# Side-chain swaps in a nanobody against an anti-sigma factor antagonist

The target was an anti-sigma factor antagonist from Streptomycetaceae.

Target sequence: MTDSAAARFTTADRDSPAGPVVEVTGELDYDSAPGLRTVLHRALAVRPAPPKLVIDLGGLTFCDSTGLNALLQARIDAERQGTVVHLARPTPAVARVLEITGADQVFPVDPGPPAVVPDSPTT

Starting nanobody, numbered sequentially along the chain: QLQLVESGGGLVQAGGSLRLSCTASGSTLLMGWFRQGPGKEREFVAVIFVGSGNTYYVDSVKGRFTISRDNAKNTLYLQMNSLKSEDTAVYYCAAIVEIRGGFTRYWGKGTRVTVSS

Predicted starting complex, target first:
């Protein structure tokens, strides 16, 4: 049986009372950054414009300069419509990238996203 | 070990301009400027991505400061226009490299900028 190791970067979108949440898993780099930019652009296109977009970095194991650039561009795009982009629970490796580059001083960094509970109403 | 040599600081009147320079002794992934004002913590000012040339700024300096780089000289610049007293600080060049899959940041010794009213 072939596992899904070839899918080394994935995203999952969800709604929350605080606005859209984009969950990110795997490695964010030159190859995956364009896909993330597309997902974030779509999340920011939701109407009415949310006051907040959360990028949940809890599954992100690697982020290079191209990945960082994609996050910063999303911040710029969000500001044009009054949306504040939050980064949630970066892994230790990614938190170090944010600190070294100063990006942690231009993004709000939350310890966790808005409740990451399954929306599975049994009713 | 990466070496960073800064210059260009000085005393300037409010509304004036200064250009800071920083020369790095080797390859870098990102370069940037940070500053530390009197009684304040060191804060991010601007960064440039060496490969793509993309730049980002703290909001308080957008439109007034321009970061740039001369690739041939491996030299980073910060053009500071419309200076305000709040810009008074020691300005530090920073260089970020990737070594064996990790990021390492090097600091220059800093250059003092004083903006007088």
């Amino acid at each position: 049986m072939t596992d899904s190791a070839a899918a080394r970067f994935t995203t999952a979108d969800r709604d929350s009372p605080a606005g859209p949440v984009v969950e990110v898993t795997g490695e964010l780099d030159y190859d995956s950054a364009p896909g993330l930019r597309t997902v974030l652009h779509r999340a920011l296109a939701v109407r009415p414009a949310p006051p907040k977009l959360v990028i949940d970095l809890g599954g992100l194991t690697f982020c290079d300069s191209t990945g960082l650039n994609a996050l910063l561009q999303a911040r710029i795009d969000a500001e044009r419509q009054g949306t504040v982009v939050h980064l949630a629970r970066p892994t230790p490796a990614v938190a170090r990238v944010l600190e070294i580059t100063g990006a942690d001083q231009v993004f709000p960094v939350d310890p966790g996203p808005p409740a990451v509970v399954p929306d599975s109403p049994t009713t | 070990q990466l070496q960073l040599v800064e210059s260009g600081g000085g005393l300037v009147q409010a509304g004036g301009s200064l250009r800071l320079s920083c020369t790095a002794s080797g390859s870098t992934l990102l370069m940037g400027w940070f500053r530390q004002g009197p009684g304040k913590e060191r804060e991010f000012v601007a960064v440039i991505f060496v490969g793509s040339g993309n730049t980002y700024y703290v909001d308080s300096v957008k439109g007034r400061f321009t970061i740039s780089r001369d690739n041939a000289k491996n030299t980073l610049y910060l053009q500071m226009n419309s200076l305000k007293s709040e810009d008074t600080a020691v300005y530090y060049c920073a260089a970020i490299v990737e070594i064996r899959g990790g990021f390492t940041r090097y600091w220059g010794k800093g250059t003092r900028v004083t903006v007088s009213s």

All structures and outcomes described here were predicted by computation, and none was measured experimentally.

## Trial 1: Y56R

Swapping in Y56R was predicted to leave the nanobody a much weaker binder than the starting design. Binder Tyr56 had rested against Leu72 on a target helix, whereas the arginine variant could not be placed reliably on the target. A flexible, charged side chain was probably a poor substitute for an aromatic ring beside leucine.

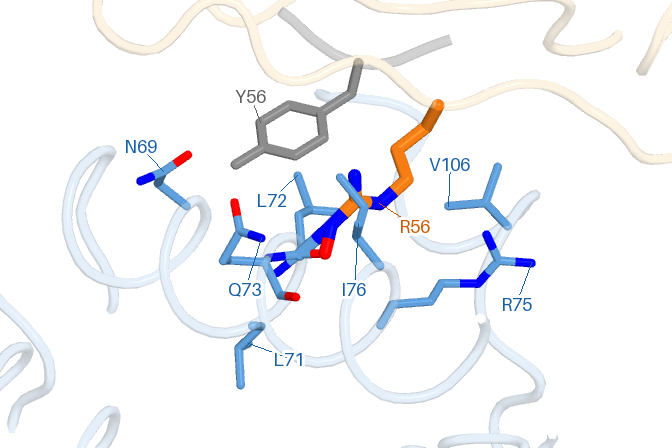
Y56R, with the old side chain in gray, the new one in orange and target residues, including Leu72, Arg75 and Val106, in blue. Here and below, any dashes link polar atoms that lie close in one sampled model; the discussion ignores those that don't recur across predictions.

## Trial 2: R105N

With R105N applied, predicted binding was sharply reduced. Binder Arg105 had hydrogen-bonded to the backbone of target Glu99 and Ile100 while lying against Ile100. The variant had no dependable binding pose, perhaps because asparagine lacked both the reach and the positive charge of arginine.

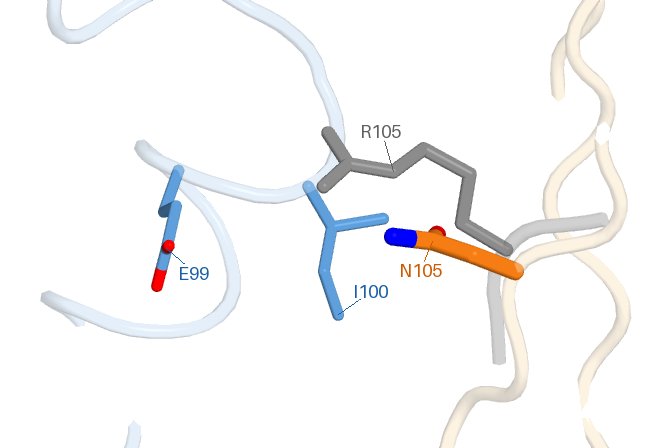
R105N laid onto the earlier design's pose, beside target Glu99 and Ile100.

## Trial 3: G102I

Introducing G102I gave much tighter modelled binding, and the variant became the running best. Neither glycine nor isoleucine at binder position 102 kept a steady contact with the target, although binder Glu98 began to pack against target Asp64. Direct contacts therefore explained little; the branched residue may have restricted a flexible loop to a useful shape.

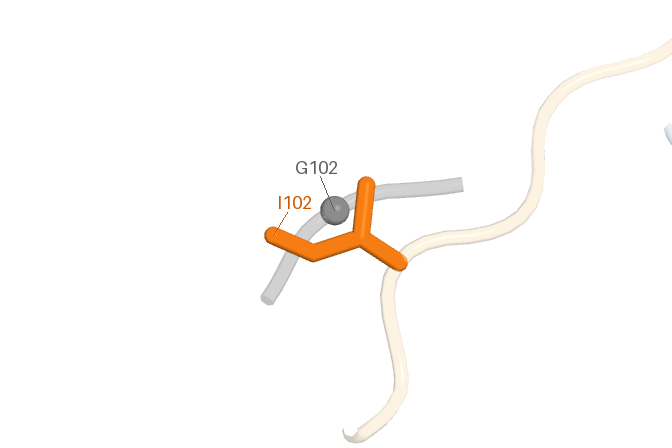
G102I in the binder, with no target residue near enough to be drawn.

## Trial 4: G101W

G101W made the running best bind far worse in the prediction. Binder Gly101 had only grazed target Phe62, Cys63, Asp64 and Val97. Tryptophan packed against Phe62, and binder Phe44 gained a backbone hydrogen bond to target Gln105, so the contacts did not account for the decline. The loop may have needed glycine's small size or backbone freedom here.

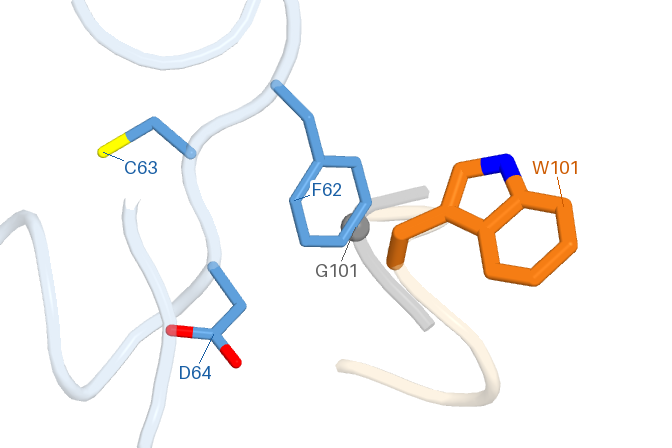
G101W beside target Phe62, Cys63 and Asp64.

## Trial 5: F49S

The F49S swap compromised predicted affinity. Binder Phe49 had covered target Leu68, Asn69 and Leu72, while serine made no lasting contact. Binder Asn54 also lost its hydrogen bond to Asn69, although binder Leu29 gained packing against target Ser65. Removing the ring probably left the two helical leucines poorly covered.

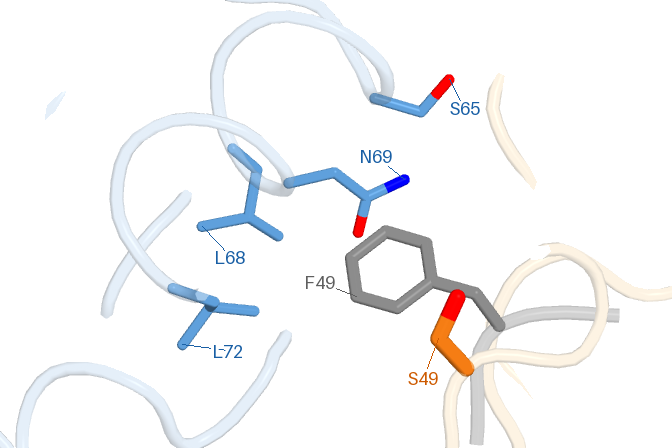
F49S with target Ser65, Leu68, Asn69 and Leu72.

## Trial 6: R105Y

Swapping in R105Y left a far weaker predicted binder. In the running best, Arg105 had formed a salt bridge with target Glu99, in addition to its backbone hydrogen bonds and its packing against target Ile100. Tyrosine, like asparagine, yielded no trustworthy pose, suggesting that bulk could not replace the charged, hydrogen-donating guanidinium group.

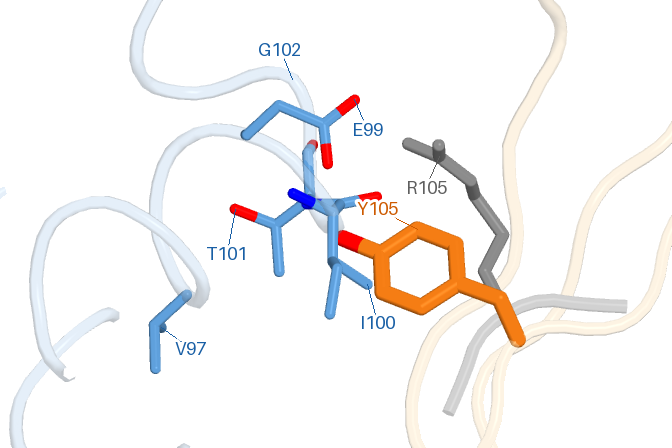
R105Y laid onto the earlier design's pose, near target Glu99, Ile100 and Thr101.

## Trial 7: T28A, N54D and E98M

With T28A, N54D and E98M applied together, computed binding was enhanced, and all three swaps were carried forward. Binder position 28 had no stable target contact before or after. Binder Asn54 had hydrogen-bonded to target Asn69 and Gln73, and aspartate kept only the bond to Asn69.

Binder Glu98 had hydrogen-bonded to target Ser65 but lay against the similarly charged Asp64. Methionine gave up that bonding and packed against target Phe62 and Asp64, while binder Phe44 gained a backbone hydrogen bond to target Gln105. Relief of charge repulsion was a plausible contribution, but no swap could be credited individually.

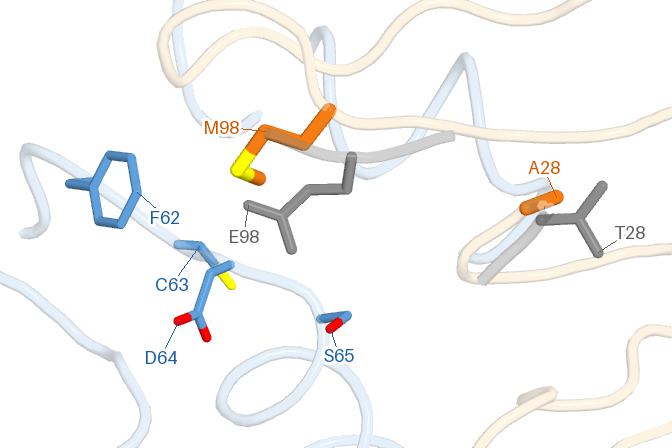
E98M and T28A, shown with target Phe62, Cys63, Asp64 and Ser65.

## Trial 8: I96H

Introducing I96H led to looser modelled binding. Like isoleucine, histidine at binder position 96 lay against target Ile100 and Thr101, and it added a hydrogen bond to the Ile100 backbone. However, binder Phe103 lost contact with Thr101, and binder Arg105 lost its bond to the backbone of target Glu99. The polar ring may have suited this patch less well and disturbed its neighbours.

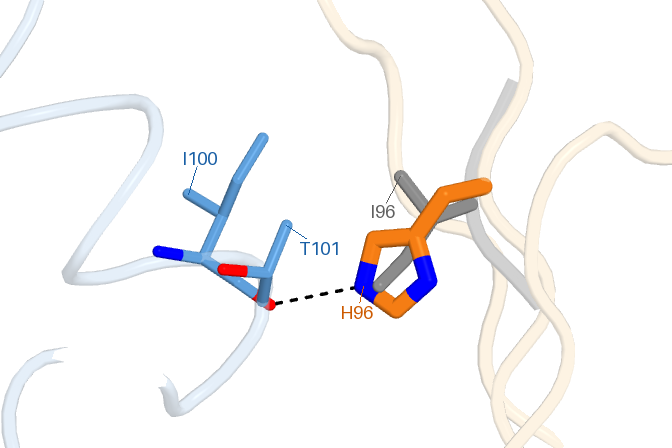
I96H beside target Ile100 and Thr101.

## Trial 9: L30Y

L30Y was predicted to make the nanobody bind much worse. Binder Leu30 had made only glancing contact with target Ser65, Leu68 and Thr101, yet the tyrosine variant settled into no reliable pose. Those light contacts offered little explanation, though there may have been too little room for a larger side chain.

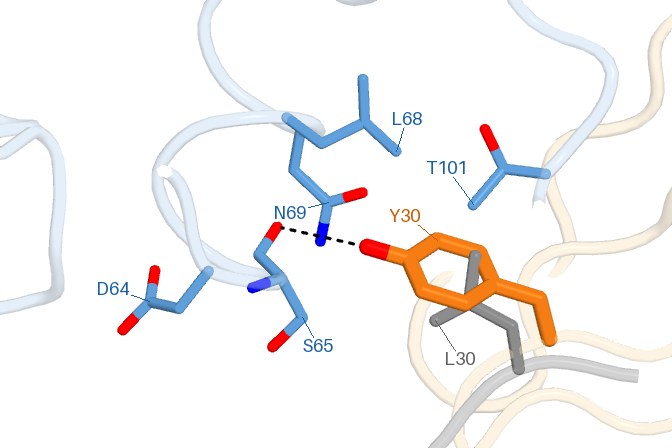
L30Y among target residues including Ser65, Leu68 and Thr101.

## Trial 10: D54L

The D54L swap boosted predicted affinity and entered the running best. Binder Asp54 had hydrogen-bonded to target Asn69, whereas leucine lay against Leu72, Gln73 and Ile76 further along the helix. Binder Tyr56 also gained packing against target Thr101 and Ala103.

Elsewhere, binder Phe34 lost contact with target Gly102, binder Phe44 its backbone bond to target Gln105, and binder Asp59 its salt bridge with target Arg75. Covering the nonpolar face of the helix apparently outweighed these losses.

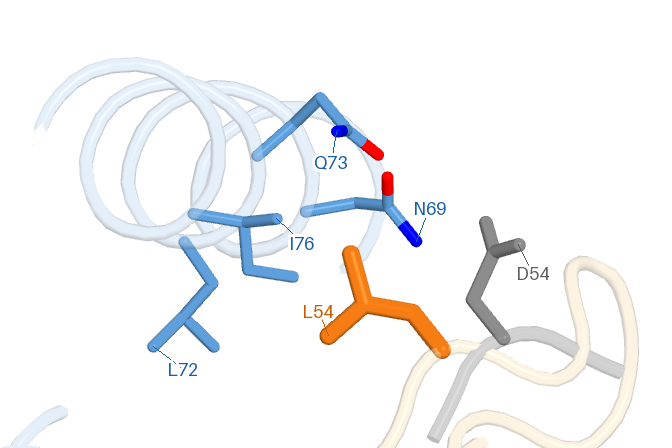
D54L with target Asn69, Leu72, Gln73 and Ile76.

## Trial 11: L54N

Swapping in L54N, which restored the starting residue, left a weaker binder in the model. Leucine's packing against target Leu72, Gln73 and Ile76 gave way to hydrogen bonds with Asn69 and Gln73. Such bonds compete with water, and here they were probably worth less than buried nonpolar surface.

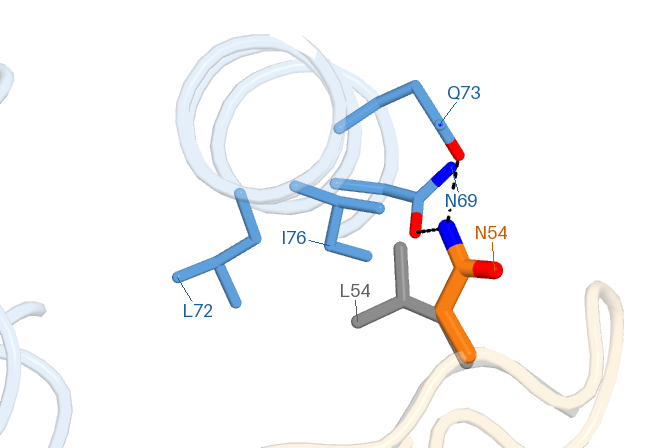
L54N beside target Asn69, Leu72, Gln73 and Ile76.

## Trial 12: F49S

With F49S applied to the newer running best, predicted binding was again reduced. Binder Phe49 had spanned target Ser65, Leu68, Asn69 and Leu72, while serine offered only a hydrogen bond to Asn69. Binder Leu54 also shifted its packing from target Leu72 and Ile76 to Asn69, suggesting that the ring helped to position its neighbour as well as covering the helix.

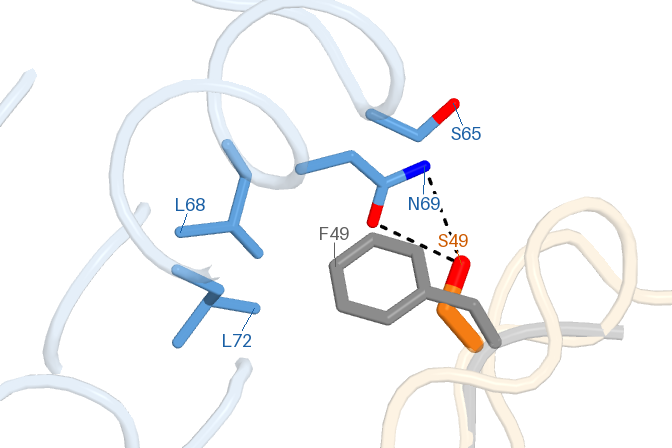
F49S near target Ser65, Leu68, Asn69 and Leu72.

## Trial 13: L29T, L54N and F103L

Introducing L29T, L54N and F103L together gave looser computed binding. Binder Thr29 only brushed target Ser65, where leucine had packed, and binder Asn54 exchanged helix packing for a hydrogen bond to target Asn69. Binder Leu103 retained phenylalanine's contacts with target Val97 and Ile100 and reached target Arg96, but lost Asp64 and Ser65.

Among other shifts, binder Met98 left target Phe62, while binder Asp59 regained its salt bridge with target Arg75. Poorer packing overall was a likely cause. Since L54N had been unfavourable alone, the effects of the other two swaps remained unresolved.

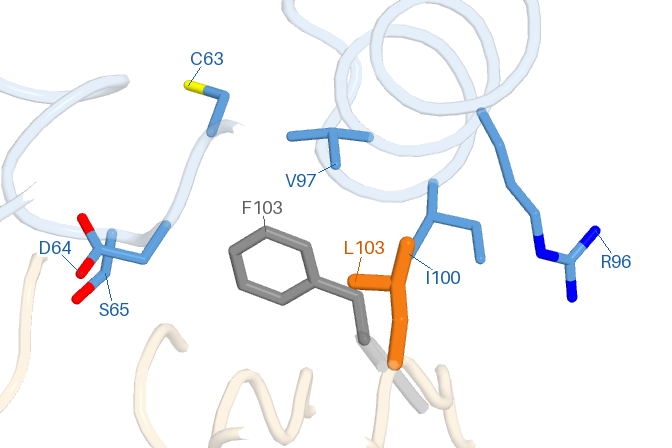
F103L with target residues including Asp64, Arg96, Val97 and Ile100.

## Trial 14: I96T

I96T made the nanobody bind far worse in the prediction. Binder Ile96 had sat against target Ile100 and Thr101, and with threonine no convincing complex emerged. Threonine preserved the branching but was smaller and more polar. Together with the histidine result, this pointed to a need for a well-fitted nonpolar side chain.

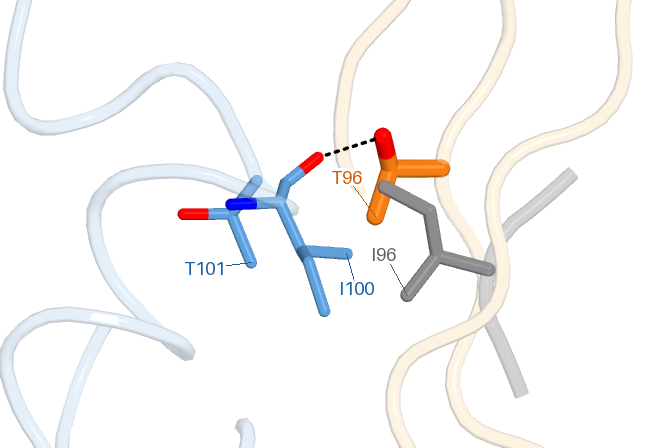
I96T beside target Ile100 and Thr101.

## Trial 15: L54G

The L54G swap lowered predicted affinity. Glycine retained none of leucine's contacts with target Leu72, Gln73 and Ile76, and binder Ser52 lost its hydrogen bond to target Asn69. Binder Phe103 gained packing against target Thr101, and binder Arg105 a bond to the backbone of target Glu99, but these apparently did not compensate for uncovering the helix.

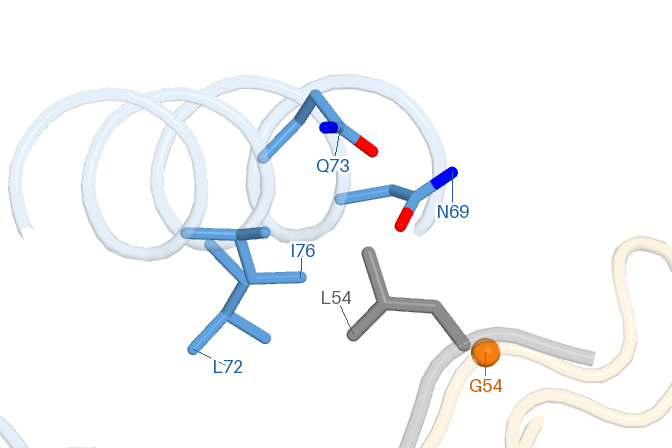
L54G with target Asn69, Leu72, Gln73 and Ile76.

## Trial 16: Y56D

Swapping in Y56D was predicted to leave a much weaker binder. Binder Tyr56 had contacted target Leu72, Thr101, Ala103 and Val106 and hydrogen-bonded to the Thr101 backbone. Aspartate instead formed a salt bridge with target Arg75 and touched Ile76, while binder Phe49 lost contact with target Ser65. Both charges had now fared poorly here, suggesting that this largely nonpolar site favoured the aromatic ring.

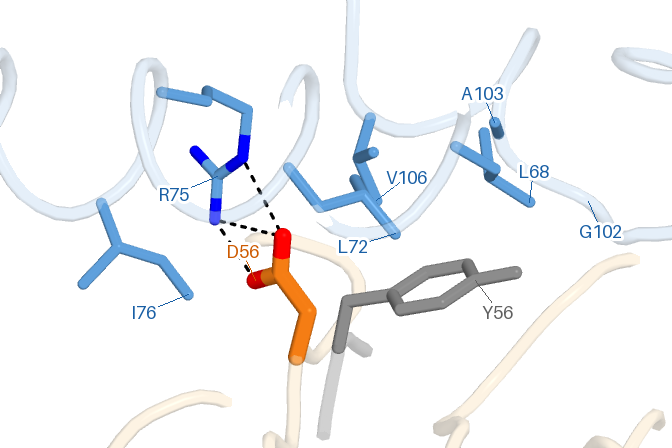
Y56D among target residues including Leu72, Arg75, Ile76 and Val106.

## The final design and the target's preferences

The best design overall came from trial 10 and differed from the start by T28A, N54L, E98M and G102I. It was predicted to bind far better than the starting nanobody, with a confidently modelled interface.

Final sequence: QLQLVESGGGLVQAGGSLRLSCTASGSALLMGWFRQGPGKEREFVAVIFVGSGLTYYVDSVKGRFTISRDNAKNTLYLQMNSLKSEDTAVYYCAAIVMIRGIFTRYWGKGTRVTVSS

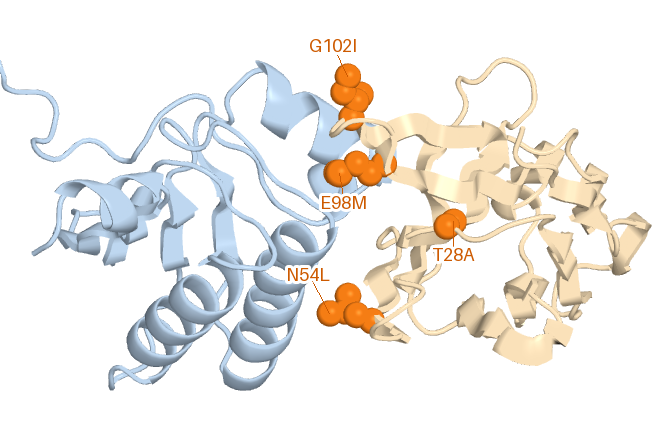
The whole final complex, with the target in pale blue, the binder in pale orange and side chains that differ from the start as orange spheres.

The predictions favoured nonpolar cover for the target helix around Leu68, Leu72 and Ile76, supplied by aromatic residues at binder positions 49 and 56 and leucine at 54. Around target Ile100, they favoured isoleucine at binder position 96 and an arginine at 105 able to hydrogen-bond to the backbone. Binder Phe44, Met98 and Phe103 extended the packing, and binder Lys62 paired with target Glu79, although none was tested alone. Within the binder loop, glycine was preferred at 101 and isoleucine at 102, possibly for conformational reasons.

The binder changes to avoid, on these predictions, were charge at 56, small or polar residues at 49, 54 and 96, bulky aromatics at 30 and 101, and loss of Arg105. A new hydrogen bond or salt bridge generally did not repay the loss of well-fitted nonpolar packing.